The starting design was a nanobody modelled against a PepSY domain-containing protein from a mine drainage metagenome.

Target sequence: MRIRHIVIAISLVTLSTPLLARTFNCTNLDKAHWLPAGEMQNKLVQQGYQVISLNPDNTCYKAVLKTRNGQKFEGIYDPVEGHPLRRQSM

Starting nanobody: QVQLQESGGGLVQSGGSLRLSCAASRNIDHDHYVGWYRQAPGNQRELVASIFSVEATYYVDSVKGRFTISRDIAENTVYLQMNSLNPEDTAVYYCKGVLAVDEQVHYYWGKGTQVTVSS

Backbone model:
Amino acid sequence: MRIRHIVIAISLVTLSTPLLARTFNCTNLDKAHWLPAGEMQNKLVQQGYQVISLNPDNTCYKAVLKTRNGQKFEGIYDPVEGHPLRRQSM
Amino acid sequence: QVQLQESGGGLVQSGGSLRLSCAASRNIDHDHYVGWYRQAPGNQRELVASIFSVEATYYVDSVKGRFTISRDIAENTVYLQMNSLNPEDTAVYYCKGVLAVDEQVHYYWGKGTQVTVSS
């Protein structure tokens, strides 16, 4: 009885996927097709964010943003059309 | 393959309300973009409202306070509640989904639903 409880608890916790093992491609288009960084920043400001940083990261834009409430998050954006793809609180 | 289908369009009097639905053909993550767009005859398709995840919403100024976008994850559906409609809201409404699957980004459009607002 006690052994079944221990095995169940241990086996569910140990399988974490490393971040480096899963990357996705935001676009196959070269940087000539990307929104210029200034234009991407303007879109984010129009949506009500303070832009702390905005940088290319592989095939994506990576942004650190602050909401009107002062919450910071990191966003991964499609650099061609400016759509959000991932978001993580900081 | 994901397919998006809009519904809930129709004819309504000025000042009336409609709720549009954008249903996905399979269960998809809540961490994806859905946007509602509209196109009146002779105009370009324009963004109206968007949602990323369950709470990151955006509205263009002409619909703020009148339209509300929301997501029901269990039903794989995004809604656009449209209140205080006026004739300038008359258009075909499309939903667009953007999601990452198998480490690639995919774009999906629905076929559109007509909204007609009479004076």

Numbering runs sequentially along each chain, not by an antibody scheme. All structures and binding effects are model predictions, and experiments might show otherwise.

The binder's Tyr33 (CDR1) rested on target His83 and Pro84, Phe52 (CDR2) covered the stretch from Pro84 to Arg87, and Tyr58 met helical Gln47. In CDR3, Ala100, Glu103 and Val105 lay along the target's Thr23 to Cys26 loop, while Lys96 formed a salt bridge with target Glu81 and Tyr107 hydrogen-bonded to Asp78.

V54D seemed strongly unfavorable to predicted binding. The binder's Val54, in CDR2, had no steady contact with the target, yet with aspartate there the complex could not be modelled confidently. The contacts do not explain this.

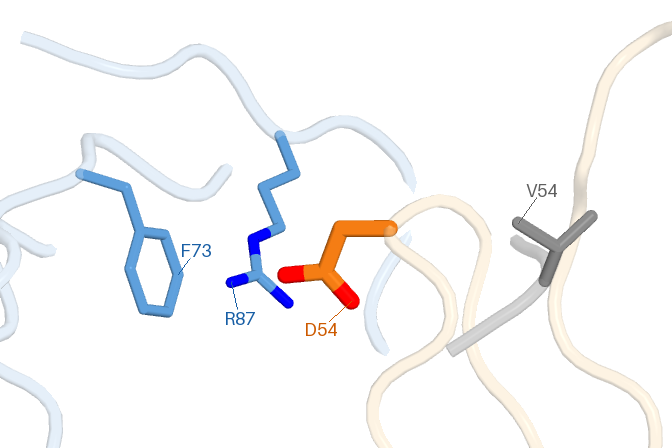
V54D laid onto the parent pose near target Phe73 and Arg87, with the old side chain gray, the new one orange and target residues blue. These views use one predicted model apiece and draw its polar contacts as dashes; only those that persist from model to model count as bonds in the text.

With Y33W/A100L/E103G, predicted binding improved, and this design became the parent sequence. Tryptophan kept the contacts with target His83 and Pro84, and leucine stayed on Phe24, both offering more nonpolar surface. Glycine gave up target Thr23 but preserved the backbone hydrogen bond to Asn25, which needs no side chain. No substitution could be credited individually.

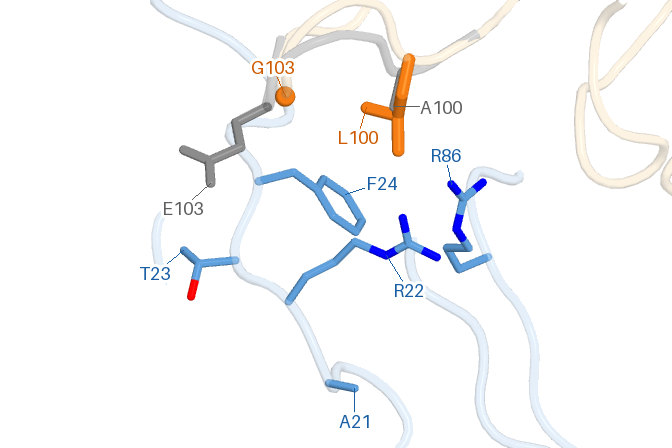
E103G and A100L beside target Thr23, Phe24 and Arg86.

Under Q104T/V105A, computed affinity moved upward, and both were carried forward. Threonine still lay against target Asn25, without glutamine's hydrogen bond. Alanine kept Cys26, left Leu85 and gained a backbone hydrogen bond to Asn25. The binder's Val98 and Leu100 now reached Leu85, while its Tyr58 lost Gln47, so the smaller side chains may have let CDR3 settle differently.

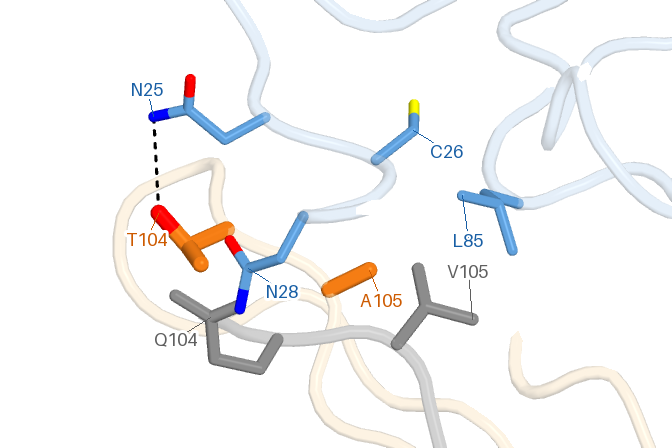
V105A and Q104T with target Asn25, Cys26 and Leu85.

The predicted change for D29N/S53P/T104K was a large decrease in binding, with no reliable pose. Of the replaced binder residues, only Thr104 had steadily touched the target, at Asn25. Lysine might have fitted poorly there, or proline might have distorted CDR2.

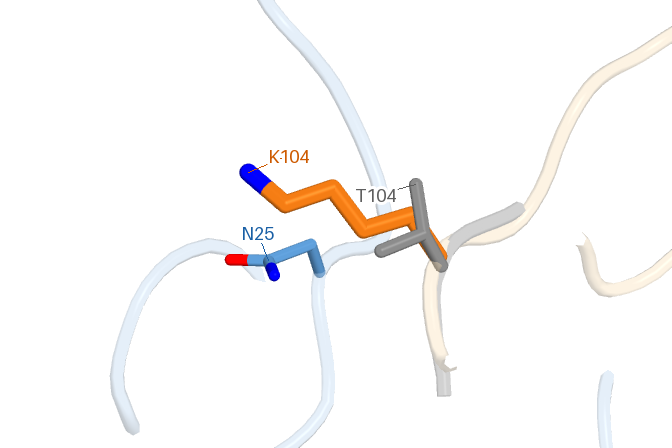
T104K laid onto the parent pose at target Asn25.

D31E/W33Y/F52T appeared highly unfavorable in the model, which could not place the binder with confidence. Its Asp31 had touched target Arg86, and Trp33 and Phe52 had together covered His83 through Arg87. Tyrosine had served at 33 in the starting design, making the loss of the ring at 52 a plausible, unproven cause.

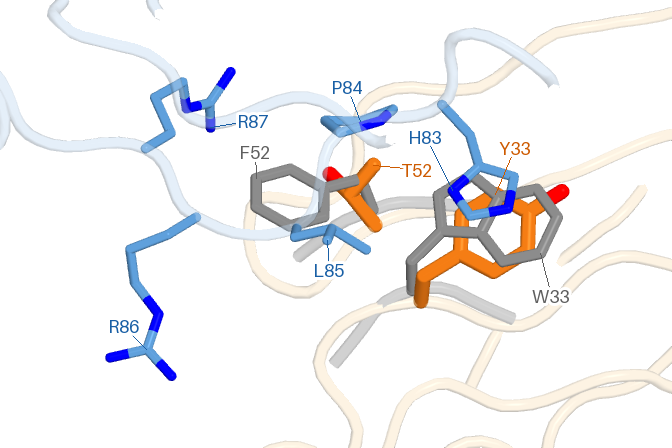
F52T and W33Y laid onto the parent pose along target His83 to Arg87.

With F52L/T104Q/Y107F, computed binding weakened sharply. Leucine retained target Arg86 and Arg87 but no longer reached Pro84 or Leu85, while glutamine stayed against Asn25. Phenylalanine, lacking a hydroxyl, lost the hydrogen bonds to target Asp78 and the Cys26 backbone, and merely rested on Asp78. Both parts of the interface thus gave something up.

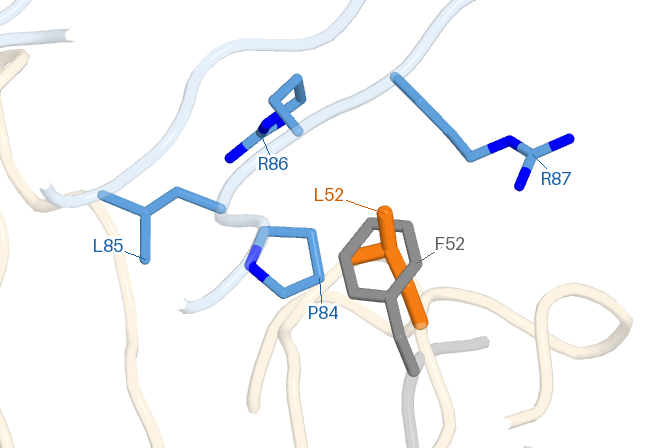
F52L against target Pro84, Leu85, Arg86 and Arg87.

Under H30G/Y58Q/L99I, predicted affinity rose, giving a new parent sequence. The flexible, polar Gln58 restored the contact with target Gln47 that tyrosine had lost. Binder positions 30 and 99 made no steady contact before or after, though they may have influenced loop shape, so the gain cannot be assigned to glutamine alone.

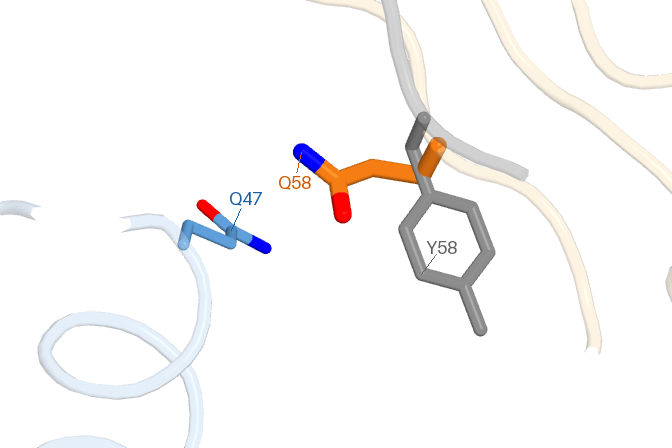
Y58Q beside target Gln47.

For F52W/Q58T/G103W, the prediction was a steep drop in binding. Trp52 reached target Phe73 but lost Leu85, and Thr58 stayed on Gln47. Trp103 added contacts with target Leu19, Arg22 and Phe24 while keeping the backbone bond to Asn25. The broader contact does not account for the result, though the bulky rings may have carried a cost in strain.

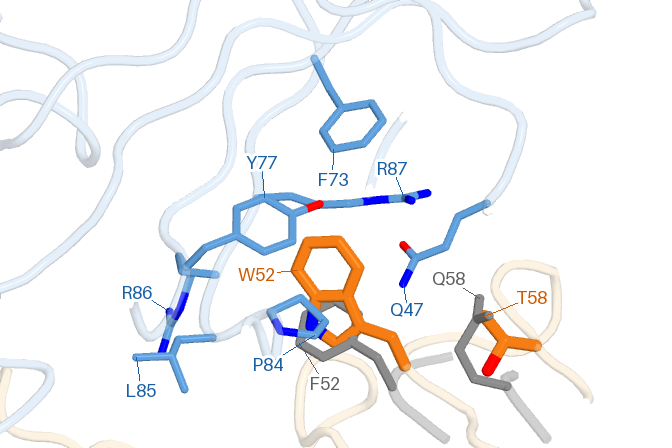
F52W and Q58T with target Gln47, Phe73 and Pro84 to Arg87.

W33S/G103H/A105S seemed very unfavorable to modelled binding, and the pose became uncertain. Serine removed the ring that had covered target His83 and Pro84. The other substitutions put polar side chains where the binder's backbone had paired with target Asn25, and either change of character could have mattered.

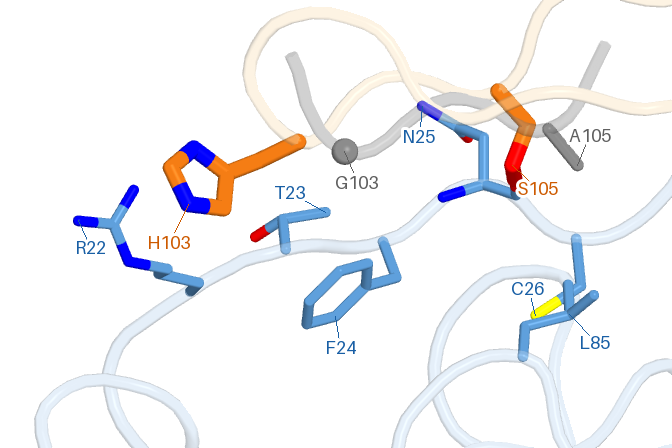
A105S and G103H along target Arg22 to Cys26 and Leu85.

With W33Q/L100W/Y107T, predicted binding fell greatly, and no dependable complex emerged. The design removed the ring over target His83 and Pro84, shortened the side chain that had reached Asp78, and put a much larger residue where leucine had nestled among Phe24, Leu85 and Arg86. These effects could not be separated.

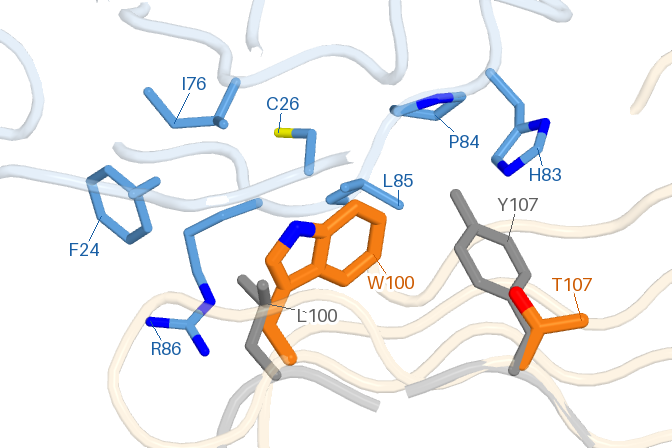
L100W and Y107T laid onto the parent pose near target Phe24, His83, Leu85 and Arg86.

Under L100Q, computed affinity moved downward. Glutamine kept target Phe24 but lost leucine's contacts with Leu85 and Arg86. Since this was a lone substitution between residues of similar size, it suggests that a polar amide suits this largely nonpolar patch less well than leucine does.

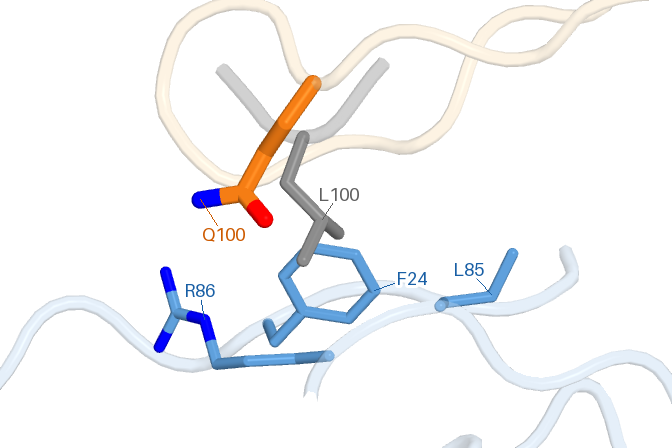
L100Q with target Phe24, Leu85 and Arg86.

The computed effect of F52D/Q58L/V98W was a large loss of binding. Asp52 formed a salt bridge with target Arg87 but abandoned Pro84 through Arg86. Leu58 stayed on Gln47, and Trp98 added Phe24 to its Leu85 contact. The pose shifted, and the binder's Leu100 lost Leu85 and Arg86. The new charge pair apparently could not offset these disruptions.

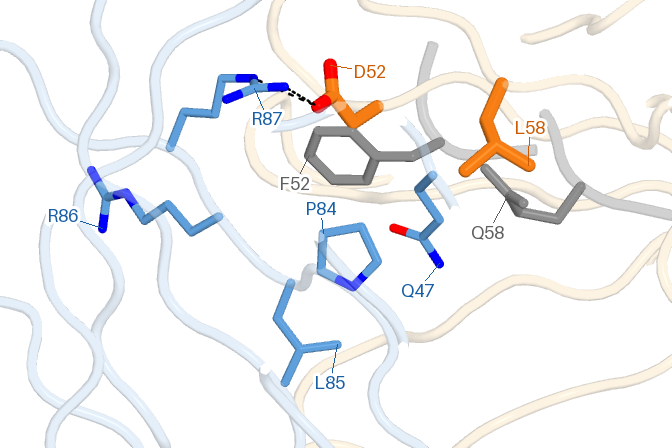
F52D and Q58L with target Gln47 and Pro84 to Arg87.

A105Y, placed in the parent sequence, appeared favorable to predicted binding and was kept. Tyrosine preserved alanine's backbone bond to target Asn25 and its contact with Cys26, added Phe24 and Leu85, and hydrogen-bonded to Arg86. The binder's Leu100 ceded Leu85 and Arg86, and its Tyr37 lost a hydrogen bond to Glu81. The ring probably helped by spanning the target's loop and strand.

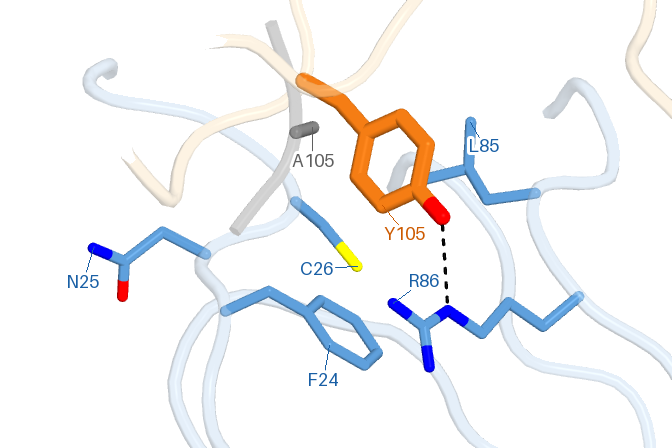
A105Y among target Phe24, Asn25, Cys26, Leu85 and Arg86.

With D31F/Y107V, modelled binding weakened drastically, leaving no trustworthy placement. The binder's Asp31 had only grazed target Leu85, whereas Tyr107 had hydrogen-bonded to Asp78 and lain against Asp78, Glu81 and His83. Valine offers neither that reach nor a hydroxyl, making it the likelier cause.

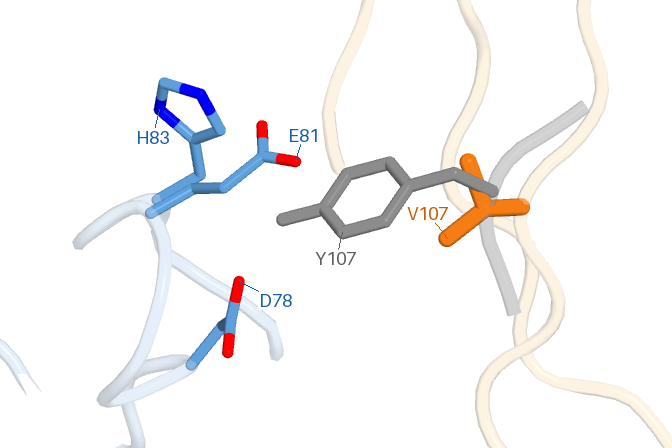
Y107V laid onto the parent pose near target Asp78, Glu81 and His83.

Under W33I/K96R/Y107S, predicted affinity dropped far, and the binder shifted. Isoleucine touched target Pro84 and Leu85 instead of His83 and Pro84. Arginine, although still positive, lost lysine's salt bridge to Glu81 and lay on His83, while serine made no steady contact. A new salt bridge from binder Asp31 to target Arg86 evidently did not compensate.

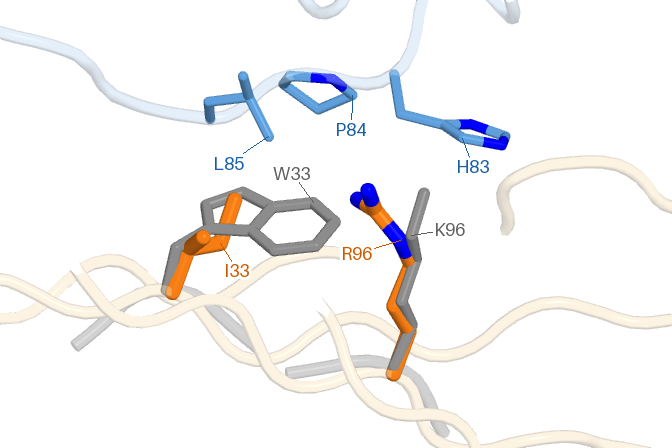
W33I and K96R with target His83, Pro84 and Leu85, the old binder laid onto the new pose.

For F52W/Y105W/Y107N, the model gave a large decrease in binding and no convincing pose. It enlarged the binder's rings over target Pro84 to Arg87 and beside Phe24, and removed the ring at Asp78. Crowding, lost hydrogen bonds to Arg86 and Asp78, or both may have been responsible.

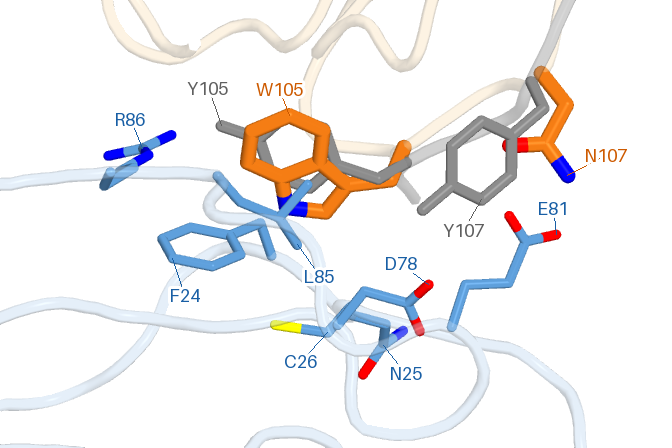
Y105W and Y107N laid onto the parent pose near target Phe24, Asp78, Glu81 and Arg86.

T104Q/Y105A seemed unfavorable to computed binding. Glutamine regained a hydrogen bond to target Asn25, but alanine surrendered the ring's contacts with Phe24, Leu85 and Arg86. The binder's Leu100 returned to Leu85 and Arg86 without making up the difference, consistent with the earlier benefit of tyrosine at 105.

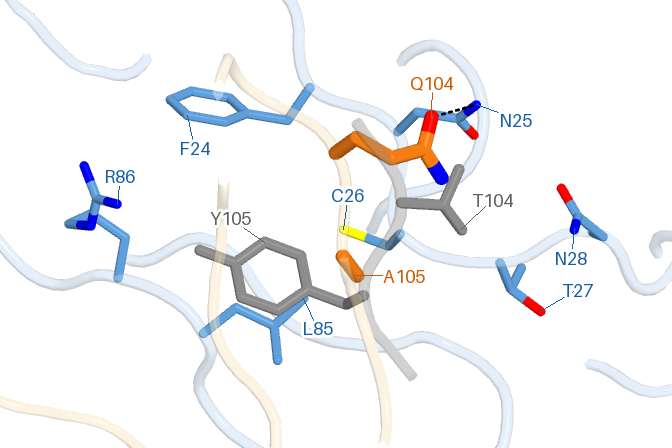
Y105A and T104Q with target Phe24 to Asn28, Leu85 and Arg86.

With F52L/Y105F/Y107F, predicted binding held about steady, and the parent sequence was retained. Leu52 touched only target Pro84 and Arg87. Both phenylalanines lost their hydroxyl hydrogen bonds, but Phe105 still spanned Phe24, Cys26, Leu85 and Arg86, and Phe107 rested on Asp78 and Leu85. F52L and Y107F had earlier been part of a large predicted loss. Here the ring at 105, or new hydrogen bonds from binder Asp31 and Tyr37, may have cushioned them.

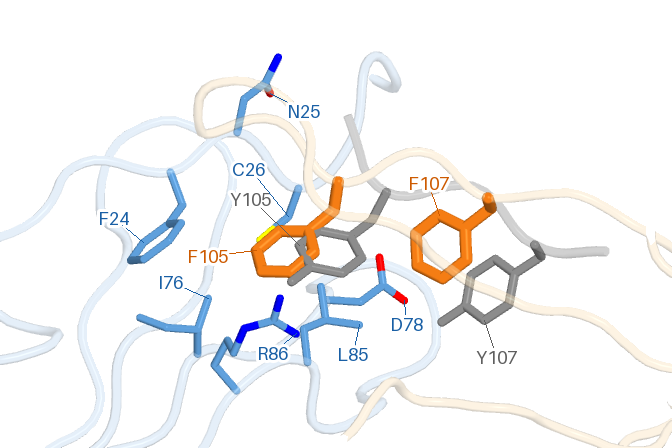
Y105F and Y107F with target Phe24, Cys26, Asp78, Leu85 and Arg86.

The best design overall was the one completed by A105Y. It differed from the start by H30G/Y33W/Y58Q/L99I/A100L/E103G/Q104T/V105Y and was predicted to bind far better, with a confidently modelled interface.

Final nanobody: QVQLQESGGGLVQSGGSLRLSCAASRNIDGDHWVGWYRQAPGNQRELVASIFSVEATQYVDSVKGRFTISRDIAENTVYLQMNSLNPEDTAVYYCKGVILVDGTYHYYWGKGTQVTVSS

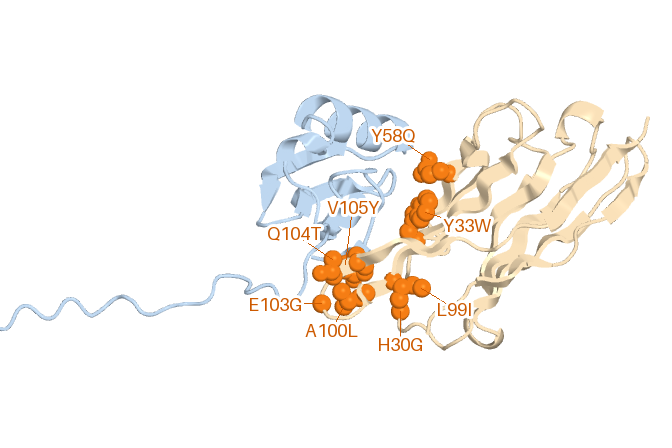
The final complex, with the target pale blue, the binder pale orange and side chains that differ from the start as orange spheres.

The predictions favor a binder that bridges the target's Phe24 to Cys26 loop and its His83 to Arg87 stretch. The clearest preferences, each from a lone substitution, are tyrosine over alanine at binder position 105 and leucine over glutamine at 100, both against target Phe24. Phenylalanine at 105 was tolerated in combination. The backbone at 103 and 105 should stay paired with target Asn25, with small Gly103 and Thr104 alongside.

With less certainty, the predictions favor Trp33 over target His83 and Pro84, Phe52 along Pro84 to Arg87, Val98 on Leu85 and Gln58 at Gln47. Charged target residues were met by the binder's Lys96 at Glu81, Glu55 at Arg87 and Tyr107 at Asp78, where the ring seemed more important than its hydroxyl.

The predictions argue against aspartate at 54, nonaromatic residues at 33 or 107, and small polar residues at 52. Designs with tryptophan at 52, 98, 100, 103 or 105 also fared badly, although always alongside other substitutions, so added bulk or an extra salt bridge should not be assumed to improve predicted binding.